# An antibody Fv against a bacterial PDZ domain-containing protein

The target was a PDZ domain-containing protein from a Deltaproteobacteria bacterium.

Target sequence: MEYPITPTDLRNLMSGEGGVDLERIVENGKQVAMRVVGVSPGTTAARLGARNGDTIETINDMPLSSVAEAYRIAAAVAKEPRIVIKGKRGDEPYETVLRFQA

Starting Fv, with each chain numbered sequentially: VH: QVQLEQSGAEVKKPGSSVKVSCKASGPPLKRNRISWVRQAPGQGLEWMGRIRVDIGFANYAQKFQGRVTFTADKSTATSYMELRSLKSEDTAVYYCARAEKLPYSWRIAVWGLGTTVTVSS VL: DIVMTQSPLSLPVIPGEPASISCRSSQSLVYYEGESNLDWYLQKPGQSPQLLIYLASNRFSGVPDRFSGSGSGTDFTLTISRVEAEDVGVYYCLQGPVFPPPTFGGGTKLEIK

A model of the two together, with the target as the first chain:
């Protein structure tokens, strides 16, 4: 599924205003994904297709495996025309594409 | 003005557990994020984890994973931190702190007074 | 985890003179265009920490304007233009709460000579 995104939307998601929180999923002492929690109707996260219980495994093929990687992802996606989020919804793989408008 | 009221000082033996409470005064926040931070005597601040009180989800620092549990009671605006299998190195002041909405971002801005936990044999 | 290194560990000052405290992160804290995820706290003797500066340079409400923050990326400075007796305590930088786990610097103790 594909959604348009603005720079303001991205700032809202990163700052805690976007209506989402992320729960770390840790296996054998290592973060392997993050789970989407706290999404409410009418928020930026909901409009961009986030659902509670979704996991996020990669963003633009970069694994969401540490705080250090989260900063690298944030810097990289700000310079890209698209943000591709992959993970699981229930037991099924999903992909969300966020596209910046010109 | 929001204040965070913490439970009183505790003296515990090694191997036991402690449960510290943190009650917010005033109206609850919809996105209520409470962090727990501890400070051993003469040492710096150490983040233990965070709970989203309104939905009951917690993130724990790696060091505490498996030993700490955060819970909350929305009806009393109270959150709890329980640390199990206490050791002498767990002697510290335990703070709760709440994120507040500031211009541009949510930041940790309101702190409880701290709860001293002493673990001694 | 991201390591935050503060210097100096102890900073004796004369009242009325300026002071600077340094904080360095193990990697860039830029997380959104032009914004660095770094906060500064003061813990006065016997008190809880209090927020001074957020997002590297924004002064928290009620904080005197003699406090300012600067820097971006990996190198950050807290500056007190004219130190007063009430400014004594331990200053901490924090790699902020946007990405768990946030991490504190080791602290800088400011004292009056």
């Amino acid at each position: 599924m594909e959604y348009p995104i603005t720079p303001t939307d991205l700032r809202n998601l990163m700052s805690g205003e976007g209506g989402v929180d992320l729960e770390r999923i840790v296996e054998n002492g290592k973060q392997v994904a993050m789970r989407v929690v706290g999404v409410s109707p009418g928020t930026t996260a909901a409009r961009l297709g986030a659902r509670n219980g979704d996991t996020i495994e990669t963003i633009n093929d970069m694994p969401l495996s540490s705080v250090a990687e989260a900063y690298r992802i944030a810097a990289a996606v700000a310079k890209e025309p698209r943000i591709v989020i992959k993970g699981k919804r229930g037991d099924e793989p999903y992909e969300t594409v966020l596209r910046f408008q010109a | 003005q929001v204040q965070l009221e913490q439970s009183g000082a505790e003296v515990k033996k090694p191997g036991s557990s402690v449960k510290v409470s943190c009650k917010a005064s005033g109206p609850p926040l919809k996105r209520n994020r409470i962090s727990w931070v501890r400070q051993a005597p003469g040492q710096g601040l150490e983040w233990m984890g965070r709970i989203r009180v309104d939905i009951g989800f917690a993130n724990y620092a790696q060091k505490f994973q498996g030993r700490v549990t955060f819970t909350a009671d929305k009806s009393t605006a109270t959150s709890y931190m329980e640390l199990r299998s206490l050791k002498s190195e767990d002697t510290a002041v335990y703070y709760c702190a709440r994120a507040e909405k500031l211009p541009y971002s949510w930041r940790i801005a309101v702190w409880g007074l701290g709860t001293t936990v002493t673990v001694s044999s | 985890d991201i390591v935050m290194t503060q210097s100096p560990l102890s900073l004796p000052v004369i009242p009325g003179e300026p002071a600077s405290i340094s904080c360095r992160s193990s990697q860039s804290l830029v997380y959104y265009e032009g914004e660095s995820n770094l906060d500064w706290y003061l813990q006065k003797p016997g008190q809880s920490p209090q927020l001074l500066i957020y997002l590297a340079s924004n002064r928290f409400s009620g904080v005197p304007d003699r406090f300012s923050g600067s820097g971006s990326g990996t190198d950050f400075t807290l500056t007190i233009s004219r130190v007063e007796a009430e400014d004594v305590g331990v200053y901490y930088c924090l790699q902020g709460p946007v990405f768990p786990p946030p991490t504190f610097g080791g602290g800088t103790k400011l004292e009056i000579k």

Every structure and binding outcome here came from computation rather than experiment.

## CDR-L1 and the heavy-chain loops

Let's begin with heavy W106L, light V30L and light Y32F. This mutant behaved as a predicted equal of the starting design, which stayed our reference. In CDR-H3, leucine kept the backbone hydrogen bond to target S15 but lost tryptophan's hydrogen bond to target E17. In CDR-L1, F32 gave up a hydrogen bond to the target P7 backbone and packed against target L10, R11 and A78. Light L30 only grazed the target.

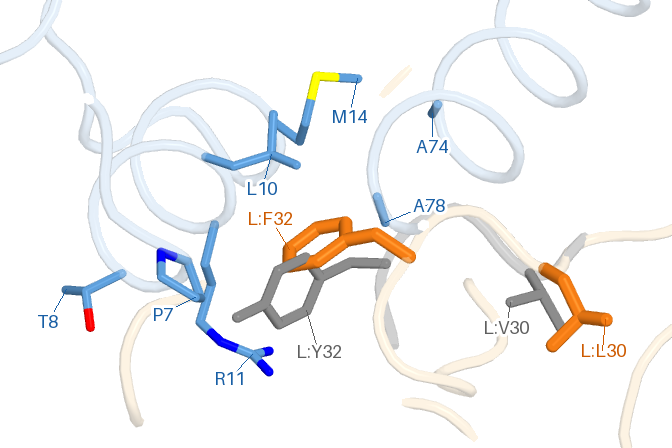
Light Y32F and V30L near target P7, L10, R11 and A78, with old side chains gray, new ones orange and target residues blue. These views use one predicted model apiece and draw its polar contacts as dashes; only those that persist from model to model count as bonds in the text.

The thing to know about heavy R31F, together with light V30L and Y32F, is that it strengthened the predicted interaction. In CDR-H1, arginine had merely brushed the target, whereas phenylalanine settled against target E17, G19 and T43. Neighboring heavy R33 gained a hydrogen bond to the target G16 backbone, and light F32 covered target L10, R11 and M14. A flat ring plausibly suited that glycine-rich loop, though no mutant isolated it. All three swaps were carried into the new reference.

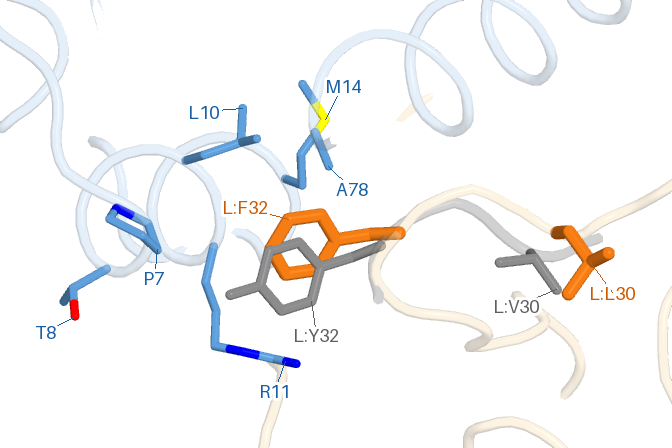
Light Y32F and V30L near target P7, L10, R11 and M14.

## CDR-H2 on the target strands, and CDR-L1 on the helices

Relative to the reference, heavy R52H, heavy F57Y and light N37I seemed to strongly disfavor the modelled complex. In CDR-H2, histidine reduced a salt bridge with target D21 to a hydrogen bond, and tyrosine shifted from target E23 toward G38. In CDR-L1, isoleucine lost asparagine's hydrogen bond to target Y71. Any of these could have mattered.

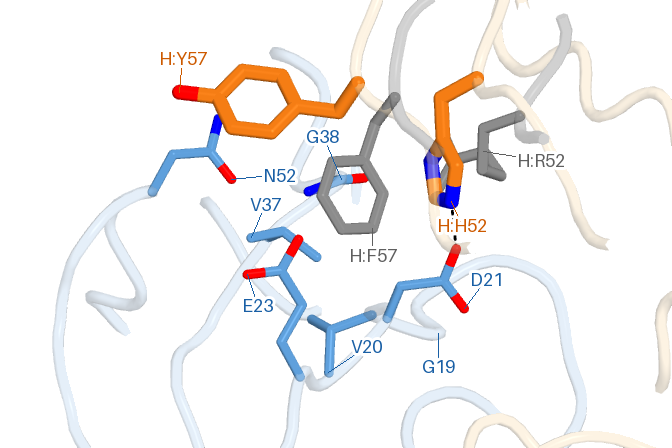
Heavy R52H and F57Y near target D21, E23, V37 and G38.

The mutant with heavy F57A, light F32D and light N37H behaved as a severely compromised binder in the prediction. Its placement was too uncertain to read contacts from. Removing a ring from target V37 and putting a charge beside target L10 and M14 could both have hurt, but that remained an inference.

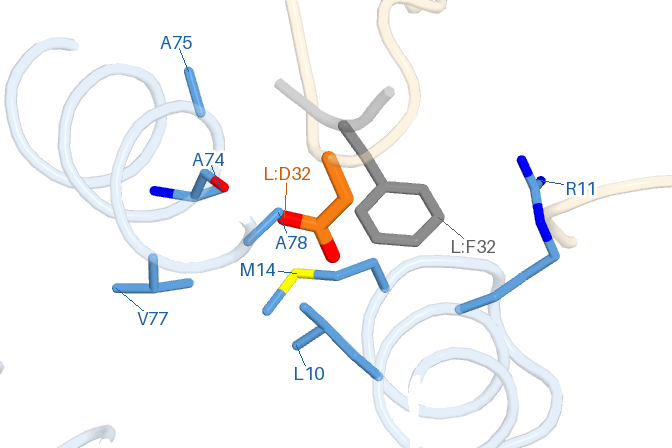
Light F32D, laid onto the earlier design's pose, near target L10, R11 and M14.

Heavy F57R on its own weakened the predicted interaction. Phenylalanine had lain against target E23 and V37. Arginine still touched V37 and even formed a salt bridge with E23, so a broad ring was apparently worth more here than an added charge pair.

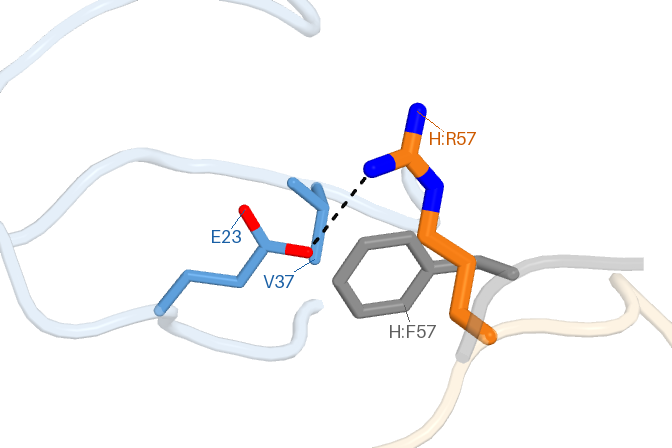
Heavy F57R beside target E23 and V37.

Light L30F seemed to leave modelled complex formation unaffected, and the reference stood. Like leucine, the ring only skimmed target Y71 and A75, so the extra bulk found little to do.

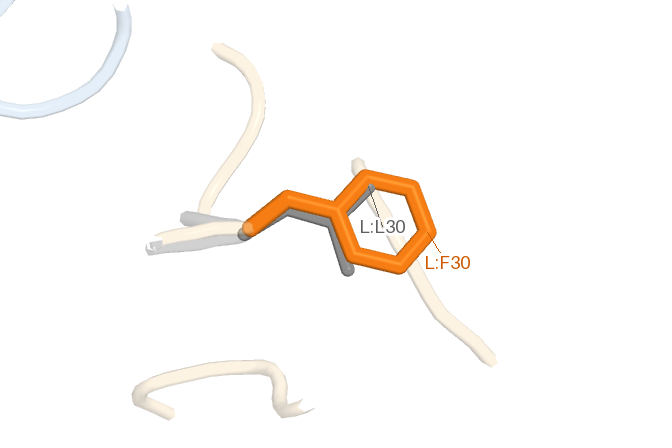
Light L30F, with no target residue close enough to be drawn.

With heavy F57L, light Y31Q and light E33D, we had a predicted binder far poorer than the reference. Leucine kept target V37 but traded E23 for D21, and aspartate preserved the salt bridge to target R11. Light Y31 had packed against target M14 and Y71 and made a backbone hydrogen bond with target A75, whereas glutamine made no stable contact. The lost rings were likely suspects, though their effects could not be separated.

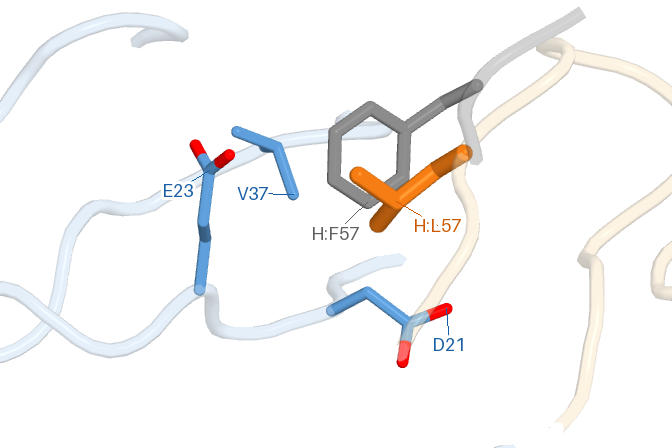
Heavy F57L near target D21, E23 and V37.

## The heavy chain around target S15 to D21

What to remember about heavy W106Q is that it left the predicted interaction about where it was. Glutamine retained the hydrogen bonds to target S15 and E17 and added one to the target G16 backbone, although heavy K101 lost its salt bridge with E17. The large ring appeared dispensable, perhaps because the bond to S15 ran through the main chain. The reference kept its tryptophan.

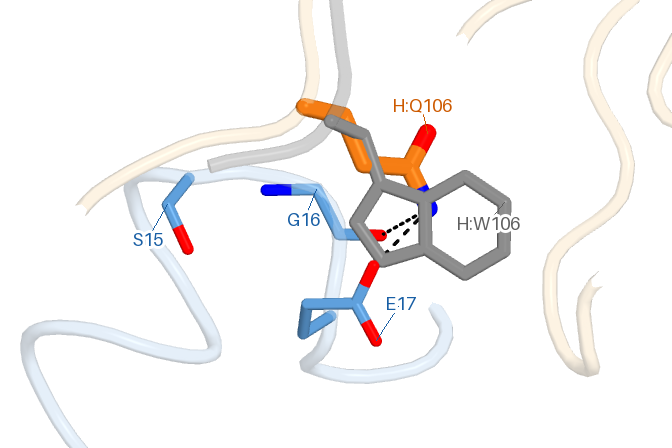
Heavy W106Q beside target S15, G16 and E17.

Compared with the reference, heavy F31Y seemed neutral for the modelled complex and was not adopted. Tyrosine still packed on target E17 and G19, and gained a hydrogen bond to the E17 backbone while losing target T43. Either ring appeared to serve.

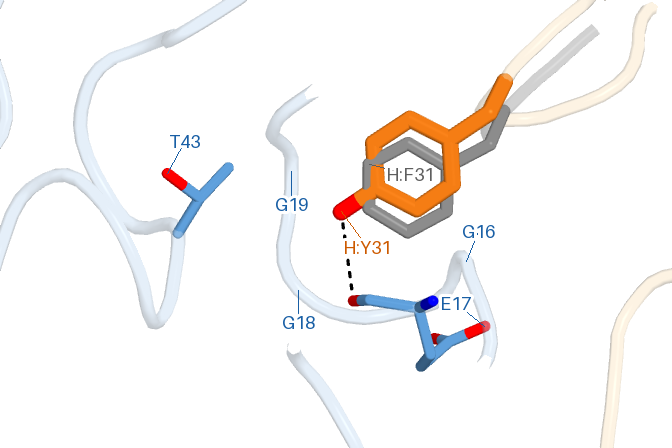
Heavy F31Y near target E17, G19 and T43.

Heavy R52H, now alone, behaved as a badly compromised binder in the model. Arginine had formed a salt bridge with target D21 and a hydrogen bond to the target G38 backbone. Histidine, shorter and mostly uncharged, lost both, managing a hydrogen bond to D21 and packing on G38. Heavy W106 also lost its bond to target S15, suggesting that R52 helped seat the neighboring loops.

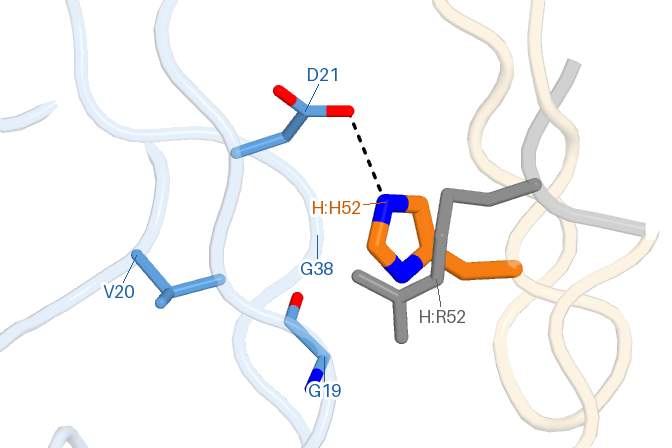
Heavy R52H near target D21 and G38.

The point about heavy R33F is that it weakened the predicted interaction. This CDR-H1 arginine had linked the target G16 backbone to target D21, while phenylalanine could neither donate a hydrogen bond nor pair with the acid. The heavy R52 salt bridge and the CDR-H3 bonds to target S15 also disappeared, so the site seemed to need its polar network.

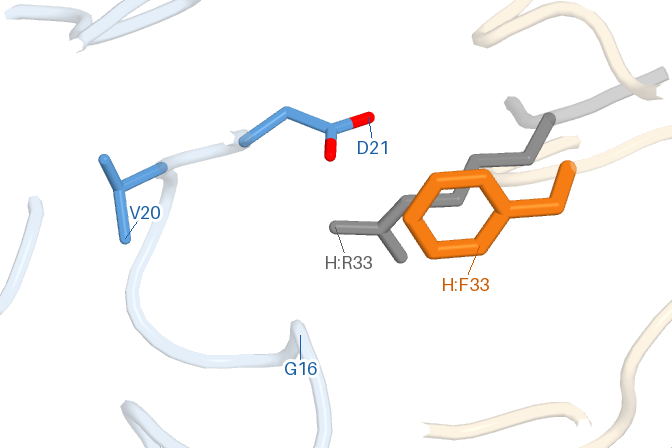
Heavy R33F near target G16 and D21.

## Around target M14, S15, D21 and Y71

Against the reference, heavy F31T, light Y31Q and light F32M seemed to sharply disfavor the modelled complex. Threonine made no lasting contact with the target loop, and glutamine kept target Y71 but lost M14 and A75. Methionine preserved the packing on target L10, R11 and M14. The contacts pointed toward position 31 of each chain, without dividing the blame.

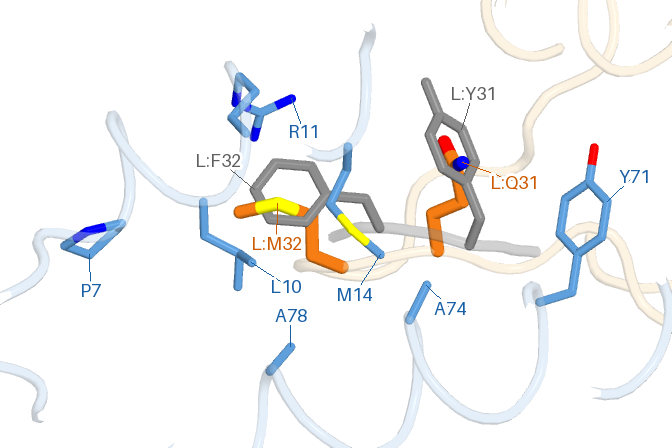
Light F32M and Y31Q near target L10, R11, M14 and Y71.

The mutant carrying heavy S105N, light L30F and light N37F behaved as a much poorer predicted binder. In CDR-H3, asparagine touched target S15 but lost serine's hydrogen bond to its backbone. Light F37 packed on target Y71 but could not hydrogen bond to it. Since light L30F alone had been neutral, these two swaps were the likelier causes.

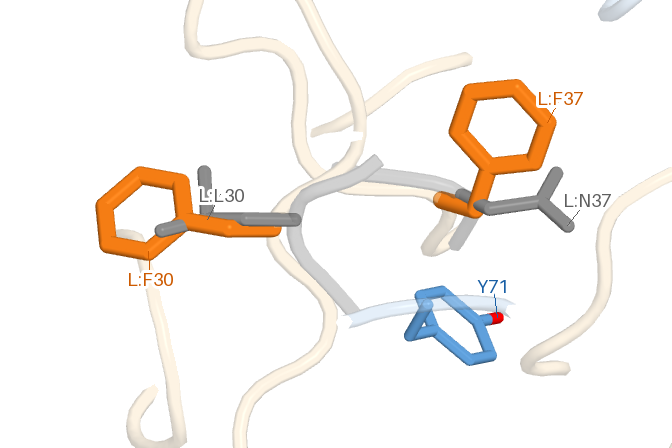
Light N37F and L30F near target Y71.

Now, heavy R50T left the predicted interaction essentially alone, and the reference stood. Threonine gave up this CDR-H2 arginine's salt bridge to target D21 and made no stable contact in return. Heavy R33 and R52 presumably satisfied the acid well enough, so similar-looking salt bridges were not equally valuable.

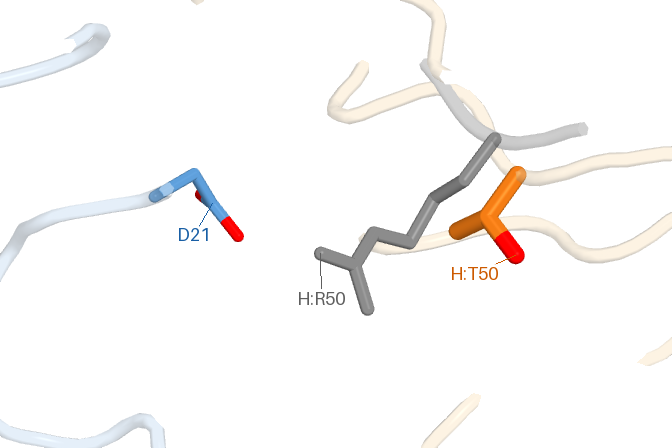
Heavy R50T near target D21.

Light L30P likewise seemed to leave modelled complex formation unchanged. Proline sat more snugly on target Y71 and A75, but light Y31 lost its packing on Y71. Heavy S105 lost its hydrogen bond to the target S15 backbone while light Y31 gained one. These shifts may have cancelled, and leucine stayed.

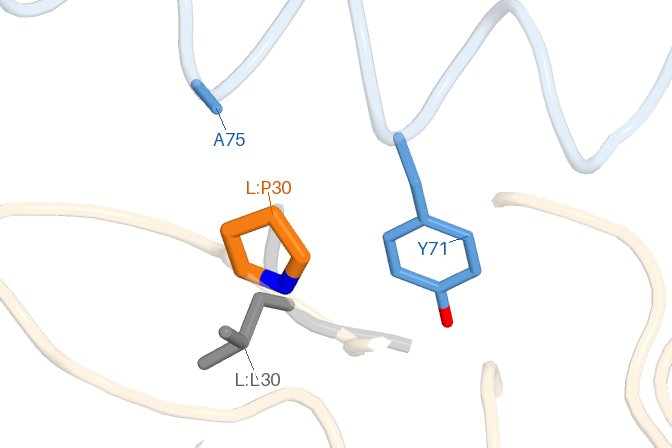
Light L30P beside target Y71 and A75.

Light N37D behaved as an improved binder in the prediction and became the reference. Like asparagine, aspartate packed against target Y71 and hydrogen bonded to it, so the contacts alone did not explain the gain. A carboxylate may have been a stronger acceptor for the tyrosine hydroxyl.

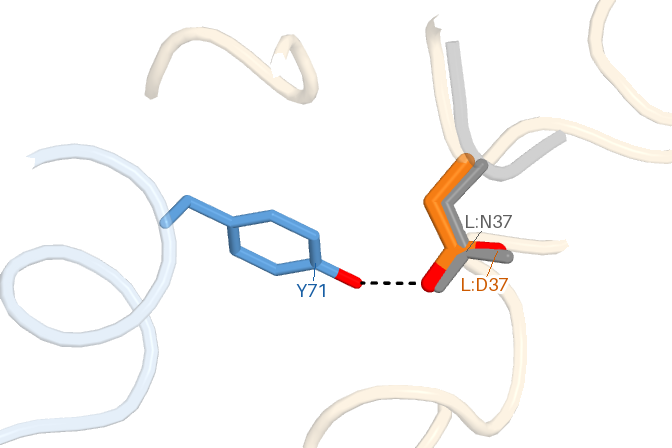
Light N37D beside target Y71.

The thing to know about heavy S105I is that it greatly weakened the predicted interaction. Isoleucine replaced the hydrogen bond to the target S15 backbone with packing on target M14 and S15, while heavy F31 and R33 lost packing on the adjacent target loop. Because light L30P had shed that same bond harmlessly, the branched bulk may have mattered as much as the missing hydroxyl.

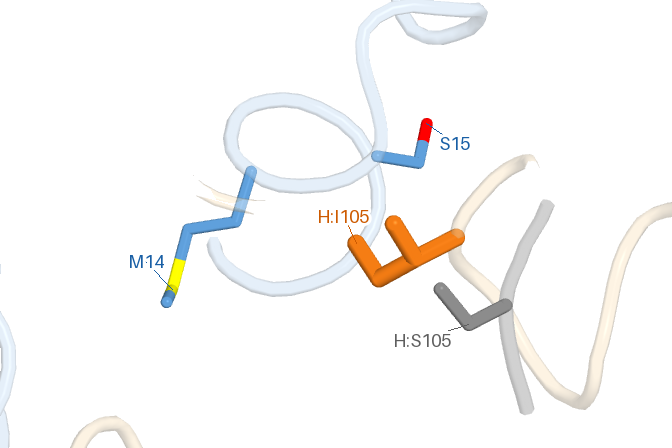
Heavy S105I beside target M14 and S15.

## The whole interface

The best design carried heavy R31F and light V30L, Y32F and N37D. Its modelled interface was confident, and it was predicted to bind far better than the start.

Final Fv: VH: QVQLEQSGAEVKKPGSSVKVSCKASGPPLKFNRISWVRQAPGQGLEWMGRIRVDIGFANYAQKFQGRVTFTADKSTATSYMELRSLKSEDTAVYYCARAEKLPYSWRIAVWGLGTTVTVSS VL: DIVMTQSPLSLPVIPGEPASISCRSSQSLLYFEGESDLDWYLQKPGQSPQLLIYLASNRFSGVPDRFSGSGSGTDFTLTISRVEAEDVGVYYCLQGPVFPPPTFGGGTKLEIK

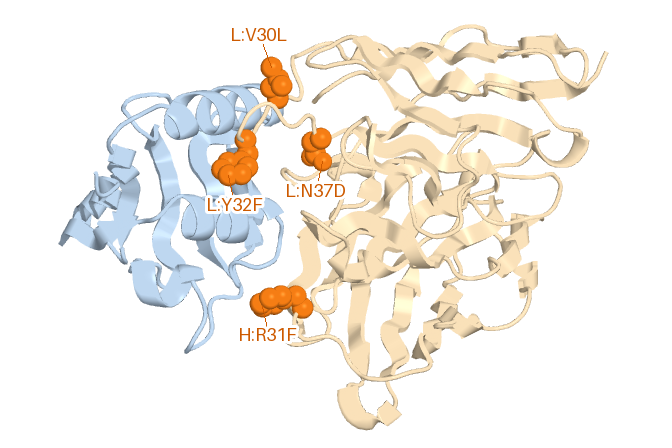
The final complex, with the target pale blue, the binder pale orange and the side chains that differ from the start as orange spheres.

So what did this target want? The predictions favored arginines at heavy 33 and 52 around target D21, a small serine at heavy 105 beside target S15, and aspartate at light 37 for target Y71. They preferred phenylalanine at heavy 57 on target E23 and V37. Less directly, they supported a ring at heavy 31 on the target's glycine-rich loop, and aromatics at light 31 and 32 over the helical patch around target M14.

Heavy 50, heavy 106 and light 30 tolerated the swaps tried. The predictions argued against removing the charge at heavy 33 or 52, introducing arginine at heavy 57, or adding bulk at heavy 105. Hydrophobic residues at light 37 and glutamine at light 31 also looked best avoided, though they were only tried alongside other swaps.